# Mutating a minibinder against a bacterial DUF411 domain-containing protein

Target, a bacterial DUF411 domain-containing protein: MLRRDALRFLTLSWLTIPFGAASAKDKTLIEVWKSPSCGCCKDWVTHLEANGFKVAVNDTGNNSVRSQAGMPQKYGSCHTGIIEGYVIEGHVPADDIRKLLALKPDAVGLSVPGMPVGAPGMDGPDYQGRQDPFDVLLIVGEEHTVFSSYHKN

Starting minibinder, 80 residues: QSEYNYRFVFQRISRVYGIPEAEIRRRFRESGDDPEAFARLMLRKLRALGVSLERIRRILRTNFRAVSSAEIERILREVQ

Predicted complex (target, then binder):
């Protein structure tokens, strides 16, 4: 007598256990120099904090640290950050800082010269959604290459 | 001198090349705080670590701004 086994539906048990919650790593520290009254500098600091950086602020201006760290004055902006020995001059997006730290190039660091509208910290409601094109520059000695570009279309 | 503060340069070199920062500071003191003498010592250390002369040129131009480009090229020629 032939026994016919009933078709068993194999239900895939959904493992509801996600990867164990990764403990938040200690945030990477960036030291920032700015003037005490610089509003866009403060907004840039807020952008960094929202994107996983710990920020230590020095309200003593940035001219001395820019010079000491080897960032040429022609690439200067209203604030200067130092992270792992790299200079972060001006309104540099947090994503580019992370990319820099992963690549570890032989460079001074990154610069967004001036204060282009639409860069991080230059993008609050008072700018009414305006987004001017800008480059993030990789600084090597006294020269640069383009590291990233924004709002080019 | 105040304009000749290399502390950020020491930190950068340490992180990029894995040289202990204390060793970099010691070599700077051994150079008598002379930028050109320090650049020569750092060139020798980086060569011993297998860093190419092209990368060493970039390091010197980026990090030793008190040393002119002509002096850097002279230093590099001395080891070729």
């Amino acid at each position: 007598m032939l026994r016919r086994d009933a078709l068993r539906f194999l239900t895939l048990s959904w493992l509801t256990i996600p990867f164990g919650a990764a403990s938040a790593k200690d945030k990477t520290l960036i030291e920032v120099w700015k003037s005490p009254s610089c509003g866009c500098c403060k907004d840039w600091v807020t952008h960094l904090e929202a994107n996983g950086f710990k920020v230590a602020v020095n309200d003593t201006g940035n001219n001395s640290v820019r010079s000491q760290a080897g960032m040429p004055q022609k690439y200067g902006s209203c604030h200067t950050g130092i992270i792992e020995g790299y200079v972060i001059e001006g309104h540099v997006p947090a994503d580019d800082i992370r990319k820099l730290l992963a690549l570890k190039p032989d460079a001074v660091g990154l610069s967004v010269p001036g204060m282009p509208v639409g860069a991080p910290g230059m993008d609050g409601p008072d700018y009414q959604g305006r987004q001017d094109p800008f480059d993030v520059l990789l600084i090597v000695g006294e020269e640069h290459t383009v590291f990233s570009s924004y709002h080019k279309n | 001198q105040s304009e000749y503060n290399y502390r950020f340069v020491f930190q950068r070199i340490s992180r990029v090349y894995g040289i202990p920062e204390a060793e970099i500071r010691r070599r700077f003191r051994e150079s008598g705080d002379d930028p050109e003498a320090f650049a020569r010592l750092m060139l020798r250390k980086l060569r011993a670590l297998g860093v190419s002369l092209e990368r060493i040129r970039r390091i010197l131009r980026t990090n030793f701004r008190a040393v002119s480009s002509a002096e850097i090229e002279r230093i590099l020629r001395e080891v070729q």

The site on the target combined nonpolar residues (W33, V65, A69, I82), a stretch from E84 to Y86, and loops bearing the acidic D106 and E142. All structures and binding outcomes here came from prediction rather than measurement. Each step mutated the incumbent, the best binder up to that point.

## Step 1: Position 15

Mutating R to Y at position 15 sent computed binding sharply up. The start had no reliable placement, whereas Y15, in helix 1, lay against target E84, Y86, L101 and K104 and hydrogen-bonded to the L101 backbone. A ring probably suited this partly nonpolar surface better than a flexible cation. This variant became the incumbent.

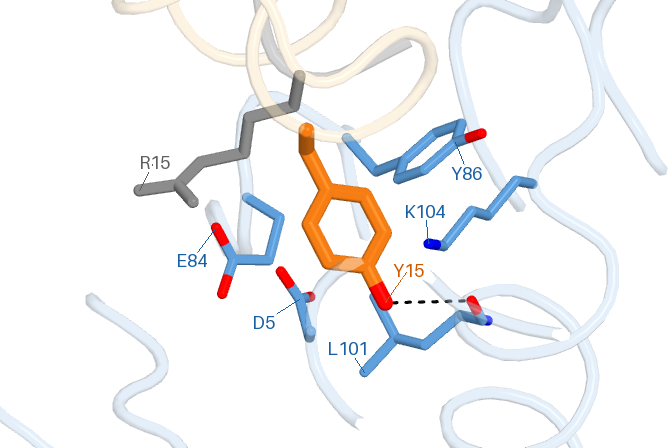
R to Y at position 15, with the old side chain gray, the new one orange, and target residues including E84, Y86, L101 and K104 blue. Throughout, dashed lines are the polar contacts of just the one model drawn; the text goes by what most predictions agree on, which may be fewer bonds.

## Step 2: Positions 5 and 27

Together, N to E at position 5 and R to L at position 27 were predicted to stabilize the complex, and both were kept. N5 had made a backbone hydrogen bond with target Q68, which E5 only grazed; position 27 had no lasting contact either way. The binder shifted: its S2 left target S64 and S67, while its R7, R12 and Y17 gained contacts with target Q68, V108 and D106, respectively. Neither mutation could be credited alone.

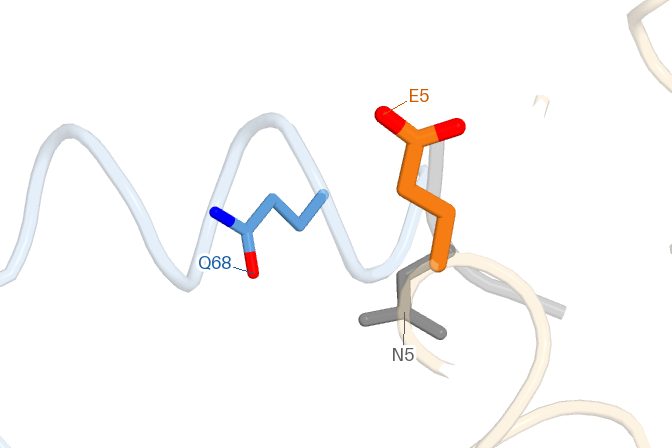
N to E at position 5, beside target Q68.

## Step 3: Position 65

With R to Q at position 65, computed binding fell steeply. The binder's loop arginine had rested on target G70 and formed a salt bridge with E142. Glutamine, shorter and neutral, hardly reached either, and some contacts with target Y86 and D106 also disappeared.

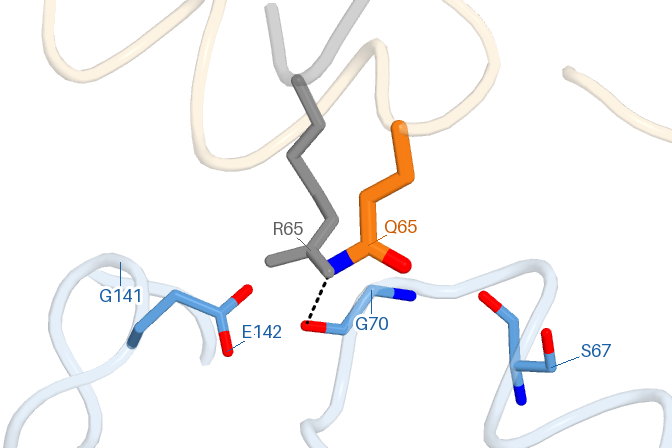
R to Q at position 65, near target G70 and E142.

## Step 4: Positions 15 and 65

Combining Y to E at position 15 with R to S at position 65 was predicted to destabilize the complex severely. Without the ring and the salt bridge, the binder could not be placed reliably. Repulsion between E15 and target E84 may have contributed.

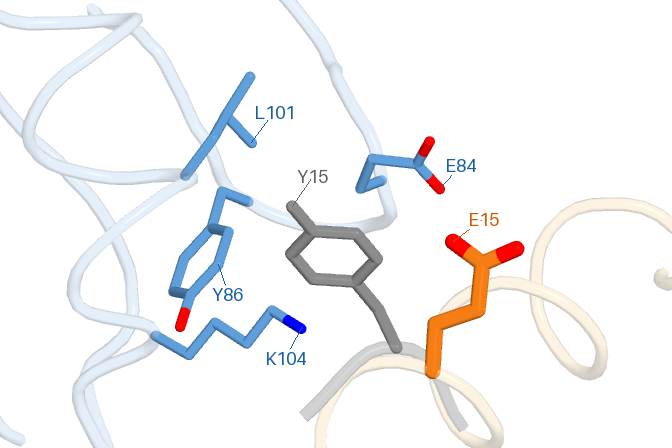
Y to E at position 15, overlaid on the incumbent's pose by target E84, Y86, L101 and K104.

## Step 5: Position 65

Computed binding dropped heavily with R to P at position 65, and no convincing arrangement emerged. Proline could not pair with target E142 and may also have constrained the binder's loop.

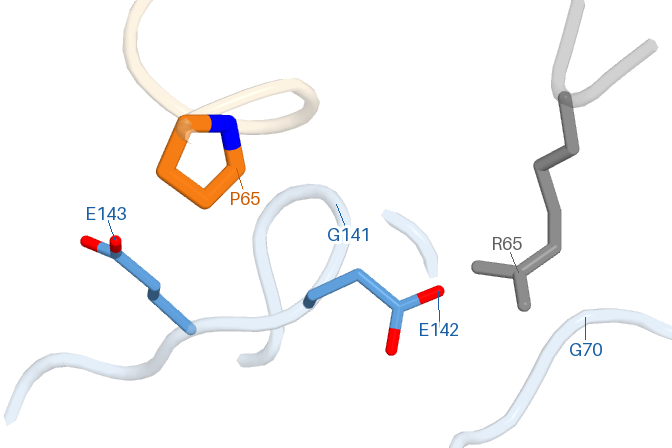
R to P at position 65, overlaid on the incumbent's pose near target G70 and E142.

## Step 6: Position 65

On its own, R to S at position 65 greatly lowered computed binding. Serine held neither G70 nor E142 of the target, the binder moved, and its V16 came away from target Y86.

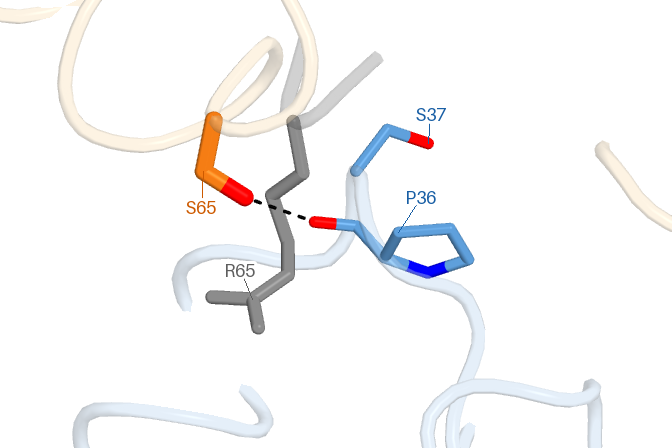
R to S at position 65, with the old binder overlaid on the new pose near target P36 and S37.

## Step 7: Positions 8 and 62

F to M at position 8 plus T to Q at position 62 strongly destabilized the predicted complex, leaving its geometry uncertain. Binder F8 had covered target V65, A69 and I82, and T62, in helix 4, had sat against target A107 and V108. Either losing the flat ring or lengthening a compact side chain could have spoiled the fit.

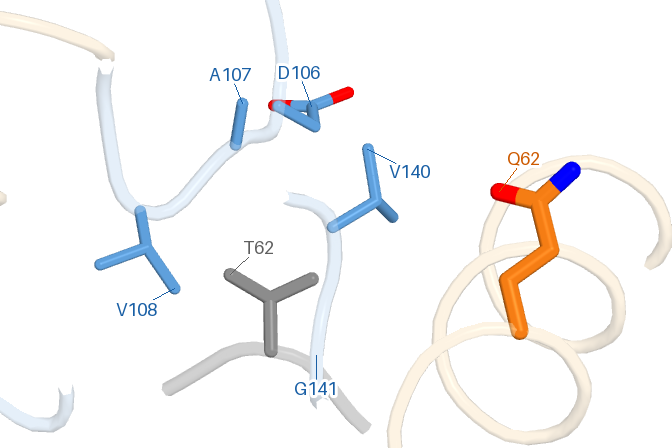
T to Q at position 62, overlaid on the incumbent's pose by target A107 and V108.

## Step 8: Position 4

Changing Y to N at position 4 took computed binding far down, with no dependable placement. Binder Y4 had only brushed target Q68, so its contacts did not explain the loss.

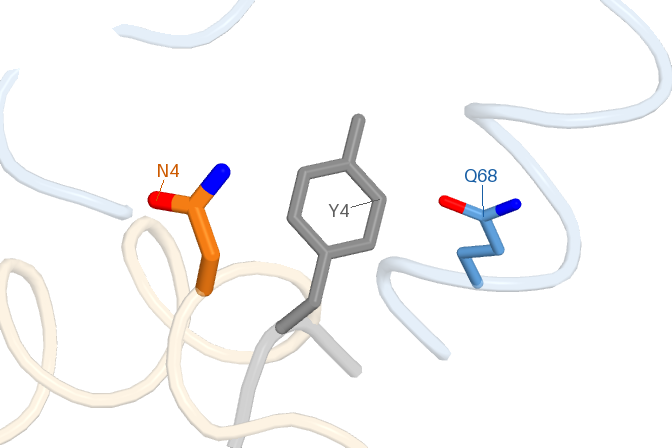
Y to N at position 4, overlaid on the incumbent's pose beside target Q68.

## Step 9: Positions 17 and 43

After Y to Q at position 17 and L to A at position 43, computed binding went up, and both passed into the incumbent. Q17 still hydrogen-bonded to target D106, without the ring's packing; position 43, in helix 3, stayed off the interface. Binder E5, F8 and Q11 gained packing on target Q68, W33 and E84, respectively, while R12 lost a bond to the target A107 backbone and V16 left target K104. Helix 1 may have seated better, through either mutation or both.

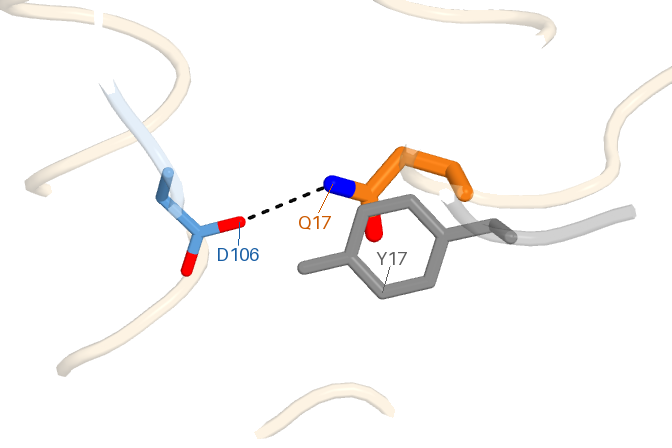
Y to Q at position 17, beside target D106.

## Step 10: Position 61

R to H at position 61 left computed binding essentially unchanged, and the incumbent stood. Arginine had skimmed target V140 and G141, and histidine skimmed only G141, as might be expected of a peripheral position.

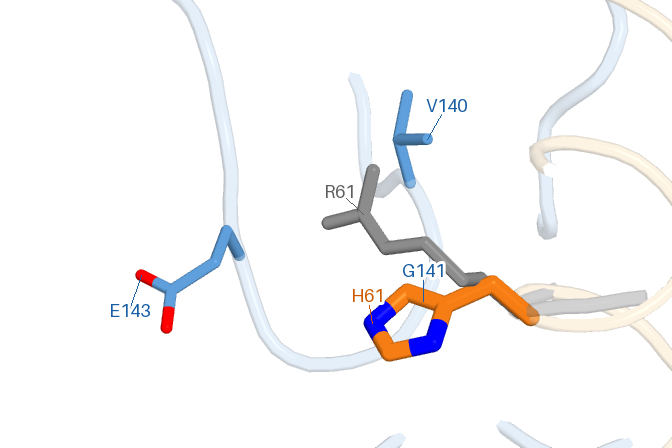
R to H at position 61, near target V140 and G141.

## Step 11: Positions 9 and 15

Pairing V to I at position 9 with Y to A at position 15 lowered computed binding. Position 9 remained marginal near target Q68, whereas A15 retained target E84 but lost Y86, L101 and K104. The missing ring was the likelier cause, though it was not isolated here.

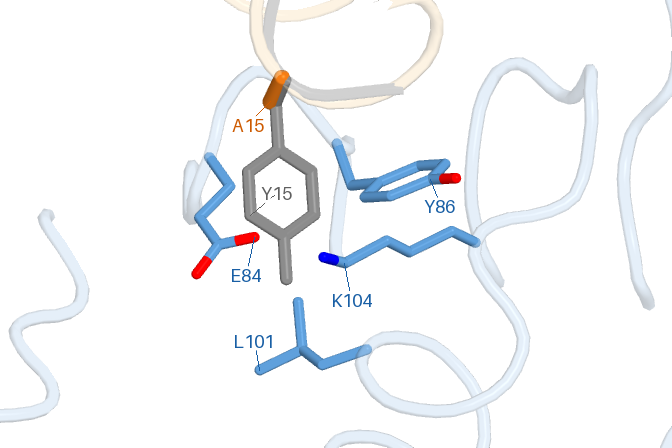
Y to A at position 15, among target E84, Y86, L101 and K104.

## Step 12: Positions 8 and 65

F to Y at position 8 with R to E at position 65 was predicted to destabilize the complex greatly, and no trustworthy pose remained. One mutation brought a hydroxyl to the target's nonpolar patch, and the other put a like charge where target E142 had found a partner. Either could have hurt.

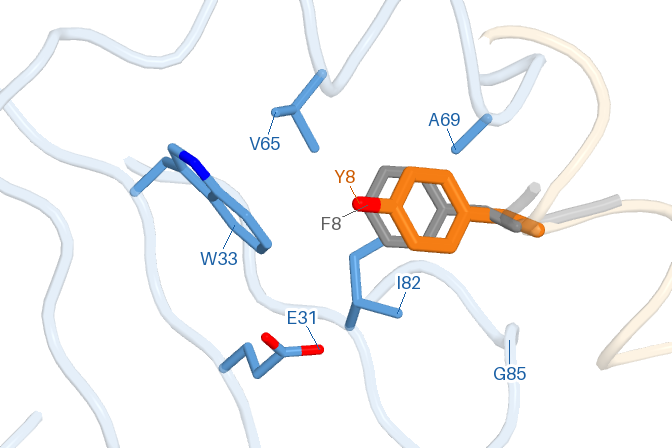
F to Y at position 8, overlaid on the incumbent's pose by target W33, V65, A69 and I82.

## Step 13: Position 15

Y to H at position 15 brought computed binding down. Histidine still met target E84, Y86 and K104 but missed L101, and binder Q11 lost its packing on target E84 and G85. The smaller, more polar ring apparently covered too little of this surface.

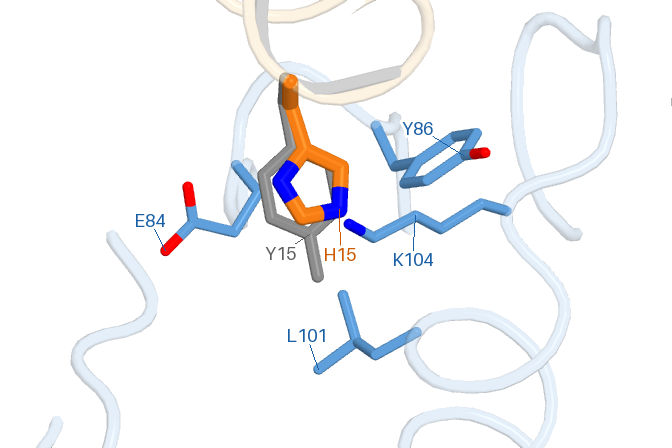
Y to H at position 15, among target E84, Y86, L101 and K104.

## Step 14: Positions 11 and 55

Q to Y at position 11 and R to H at position 55 together destabilized the modelled complex. Q11 had packed against target E84 and G85 and bonded to the G85 backbone; tyrosine scarcely met them. Target D106 also lost its salt bridges to binder positions 55 and 58. Either set of losses could have accounted for the decline.

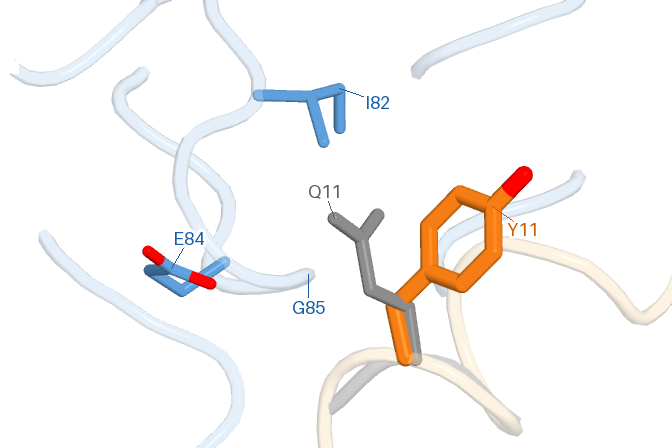
Q to Y at position 11, near target I82, E84 and G85.

## Step 15: Position 58

With R to Q at position 58, computed binding held level, and the mutation was not kept. The salt bridge to target D106 gave way to a hydrogen bond with its backbone and packing on target V140, which plausibly compensated.

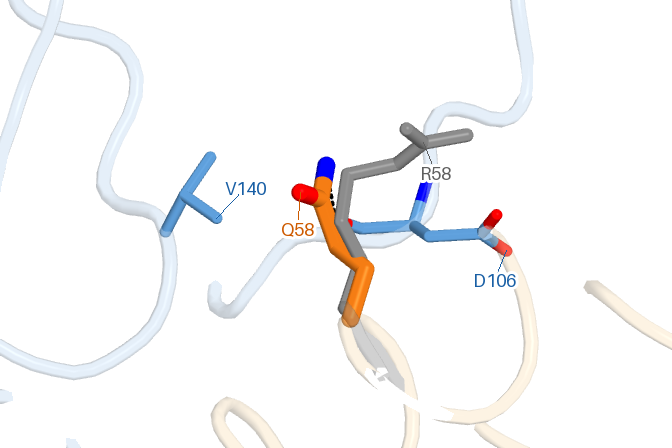
R to Q at position 58, by target D106 and V140.

## Step 16: Position 12

R to M at position 12 caused a large fall in computed binding and left the placement unresolved. Arginine had lain along target G85, Y86 and V108 while hydrogen-bonding to the backbone of A69 and G85. Methionine offered length but no side-chain donors, suggesting that those bonds mattered.

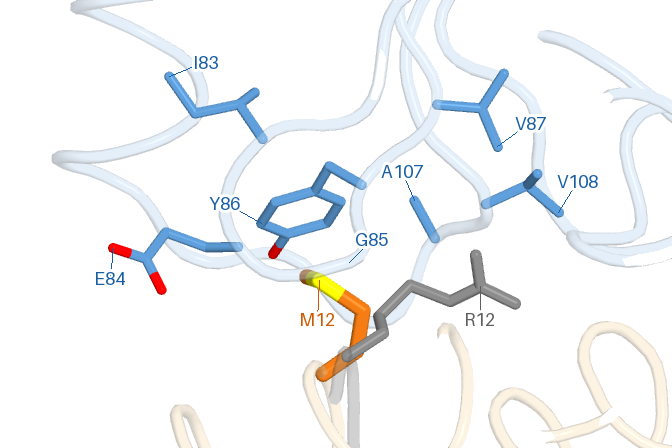
R to M at position 12, overlaid on the incumbent's pose by target G85, Y86 and V108.

## Step 17: Positions 10 and 65

F to I at position 10 with R to S at position 65 made little difference to computed binding, so the incumbent stayed. Position 10 had no persistent target contact, and S65 only brushed target E142. The contacts did not explain the contrast with step 6; I10 or the mutations kept in step 9 may have made the salt bridge dispensable.

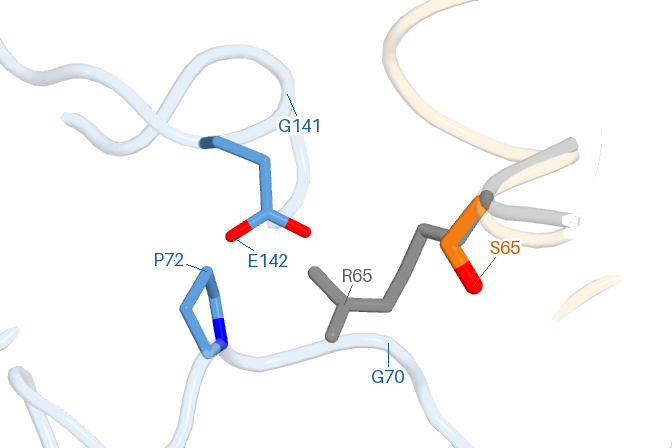
R to S at position 65, near target G70, P72 and E142.

## Step 18: Positions 5 and 62

E to A at position 5 and T to V at position 62 left predicted stability about the same, and neither was retained. A5 loosened from target Q68. V62 lost threonine's bond to the target G141 backbone but added packing on D106 and V140, perhaps an even trade.

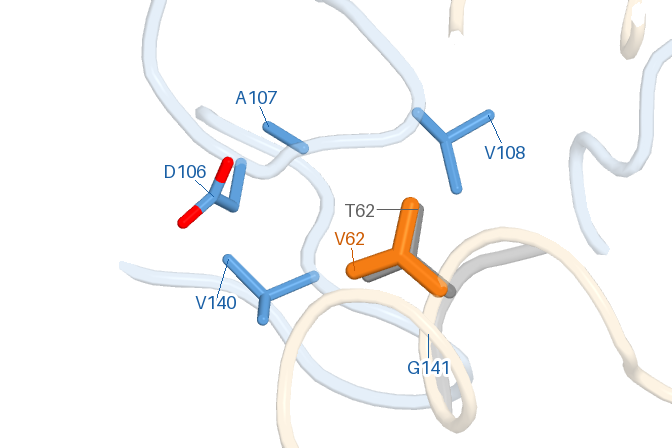
T to V at position 62, among target D106, A107, V108, V140 and G141.

## Step 19: Positions 8 and 15

Under F to Y at position 8 and Y to H at position 15, computed binding plunged. Y8 lost target W33, H15 lost target L101, and binder E5 and Q11 shed packing. The fall exceeded that for H15 alone, suggesting an added cost from the hydroxyl at position 8.

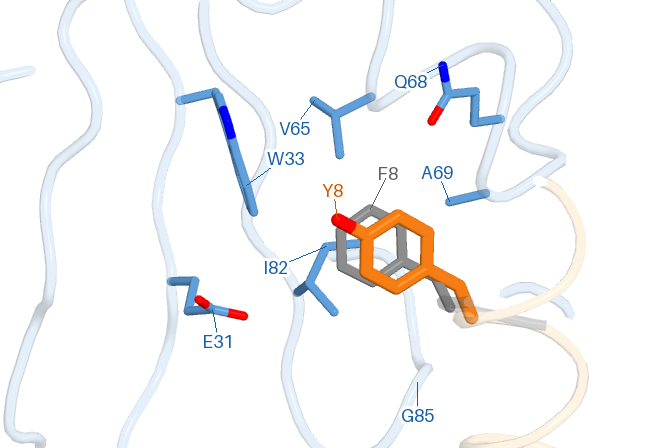
F to Y at position 8, near target W33, V65, A69 and I82.

## What this target wants from a binder

The best design came from step 9 and carried Y15, E5, L27, Q17 and A43. Its computed binding was far above the start's, with a confidently modelled interface.

Final sequence: QSEYEYRFVFQRISYVQGIPEAEIRRLFRESGDDPEAFARLMARKLRALGVSLERIRRILRTNFRAVSSAEIERILREVQ

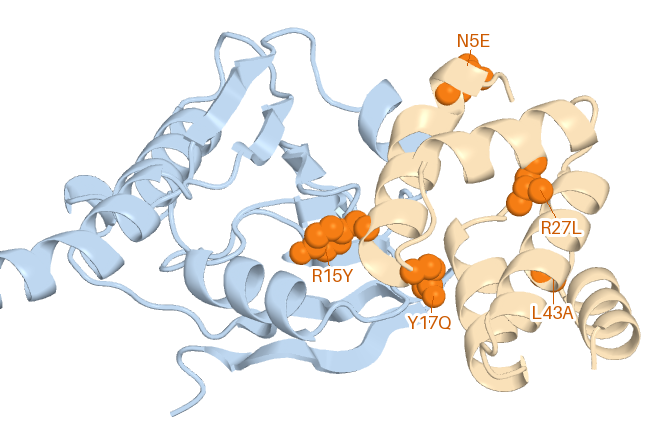
The final complex, with the target pale blue, the binder pale orange, and side chains differing from the start as orange spheres.

The predictions favored an interface carried by binder helix 1: phenylalanine at 8 on the target's nonpolar patch, arginine at 12 and probably glutamine at 11 bonding to the target backbone, and tyrosine at 15 reaching from target E84 to L101. Helix 4 supported it, with R55 and either arginine or glutamine at 58 facing target D106, and compact threonine or valine at 62. Arginine at 65, paired with target E142, was the safest choice, although serine was tolerated in one background.

The predictions argued against smaller or charged residues at binder position 15, methionine at 12, proline at 65 and asparagine at 4. Replacing F8 also fared badly, though it was only tried alongside other mutations.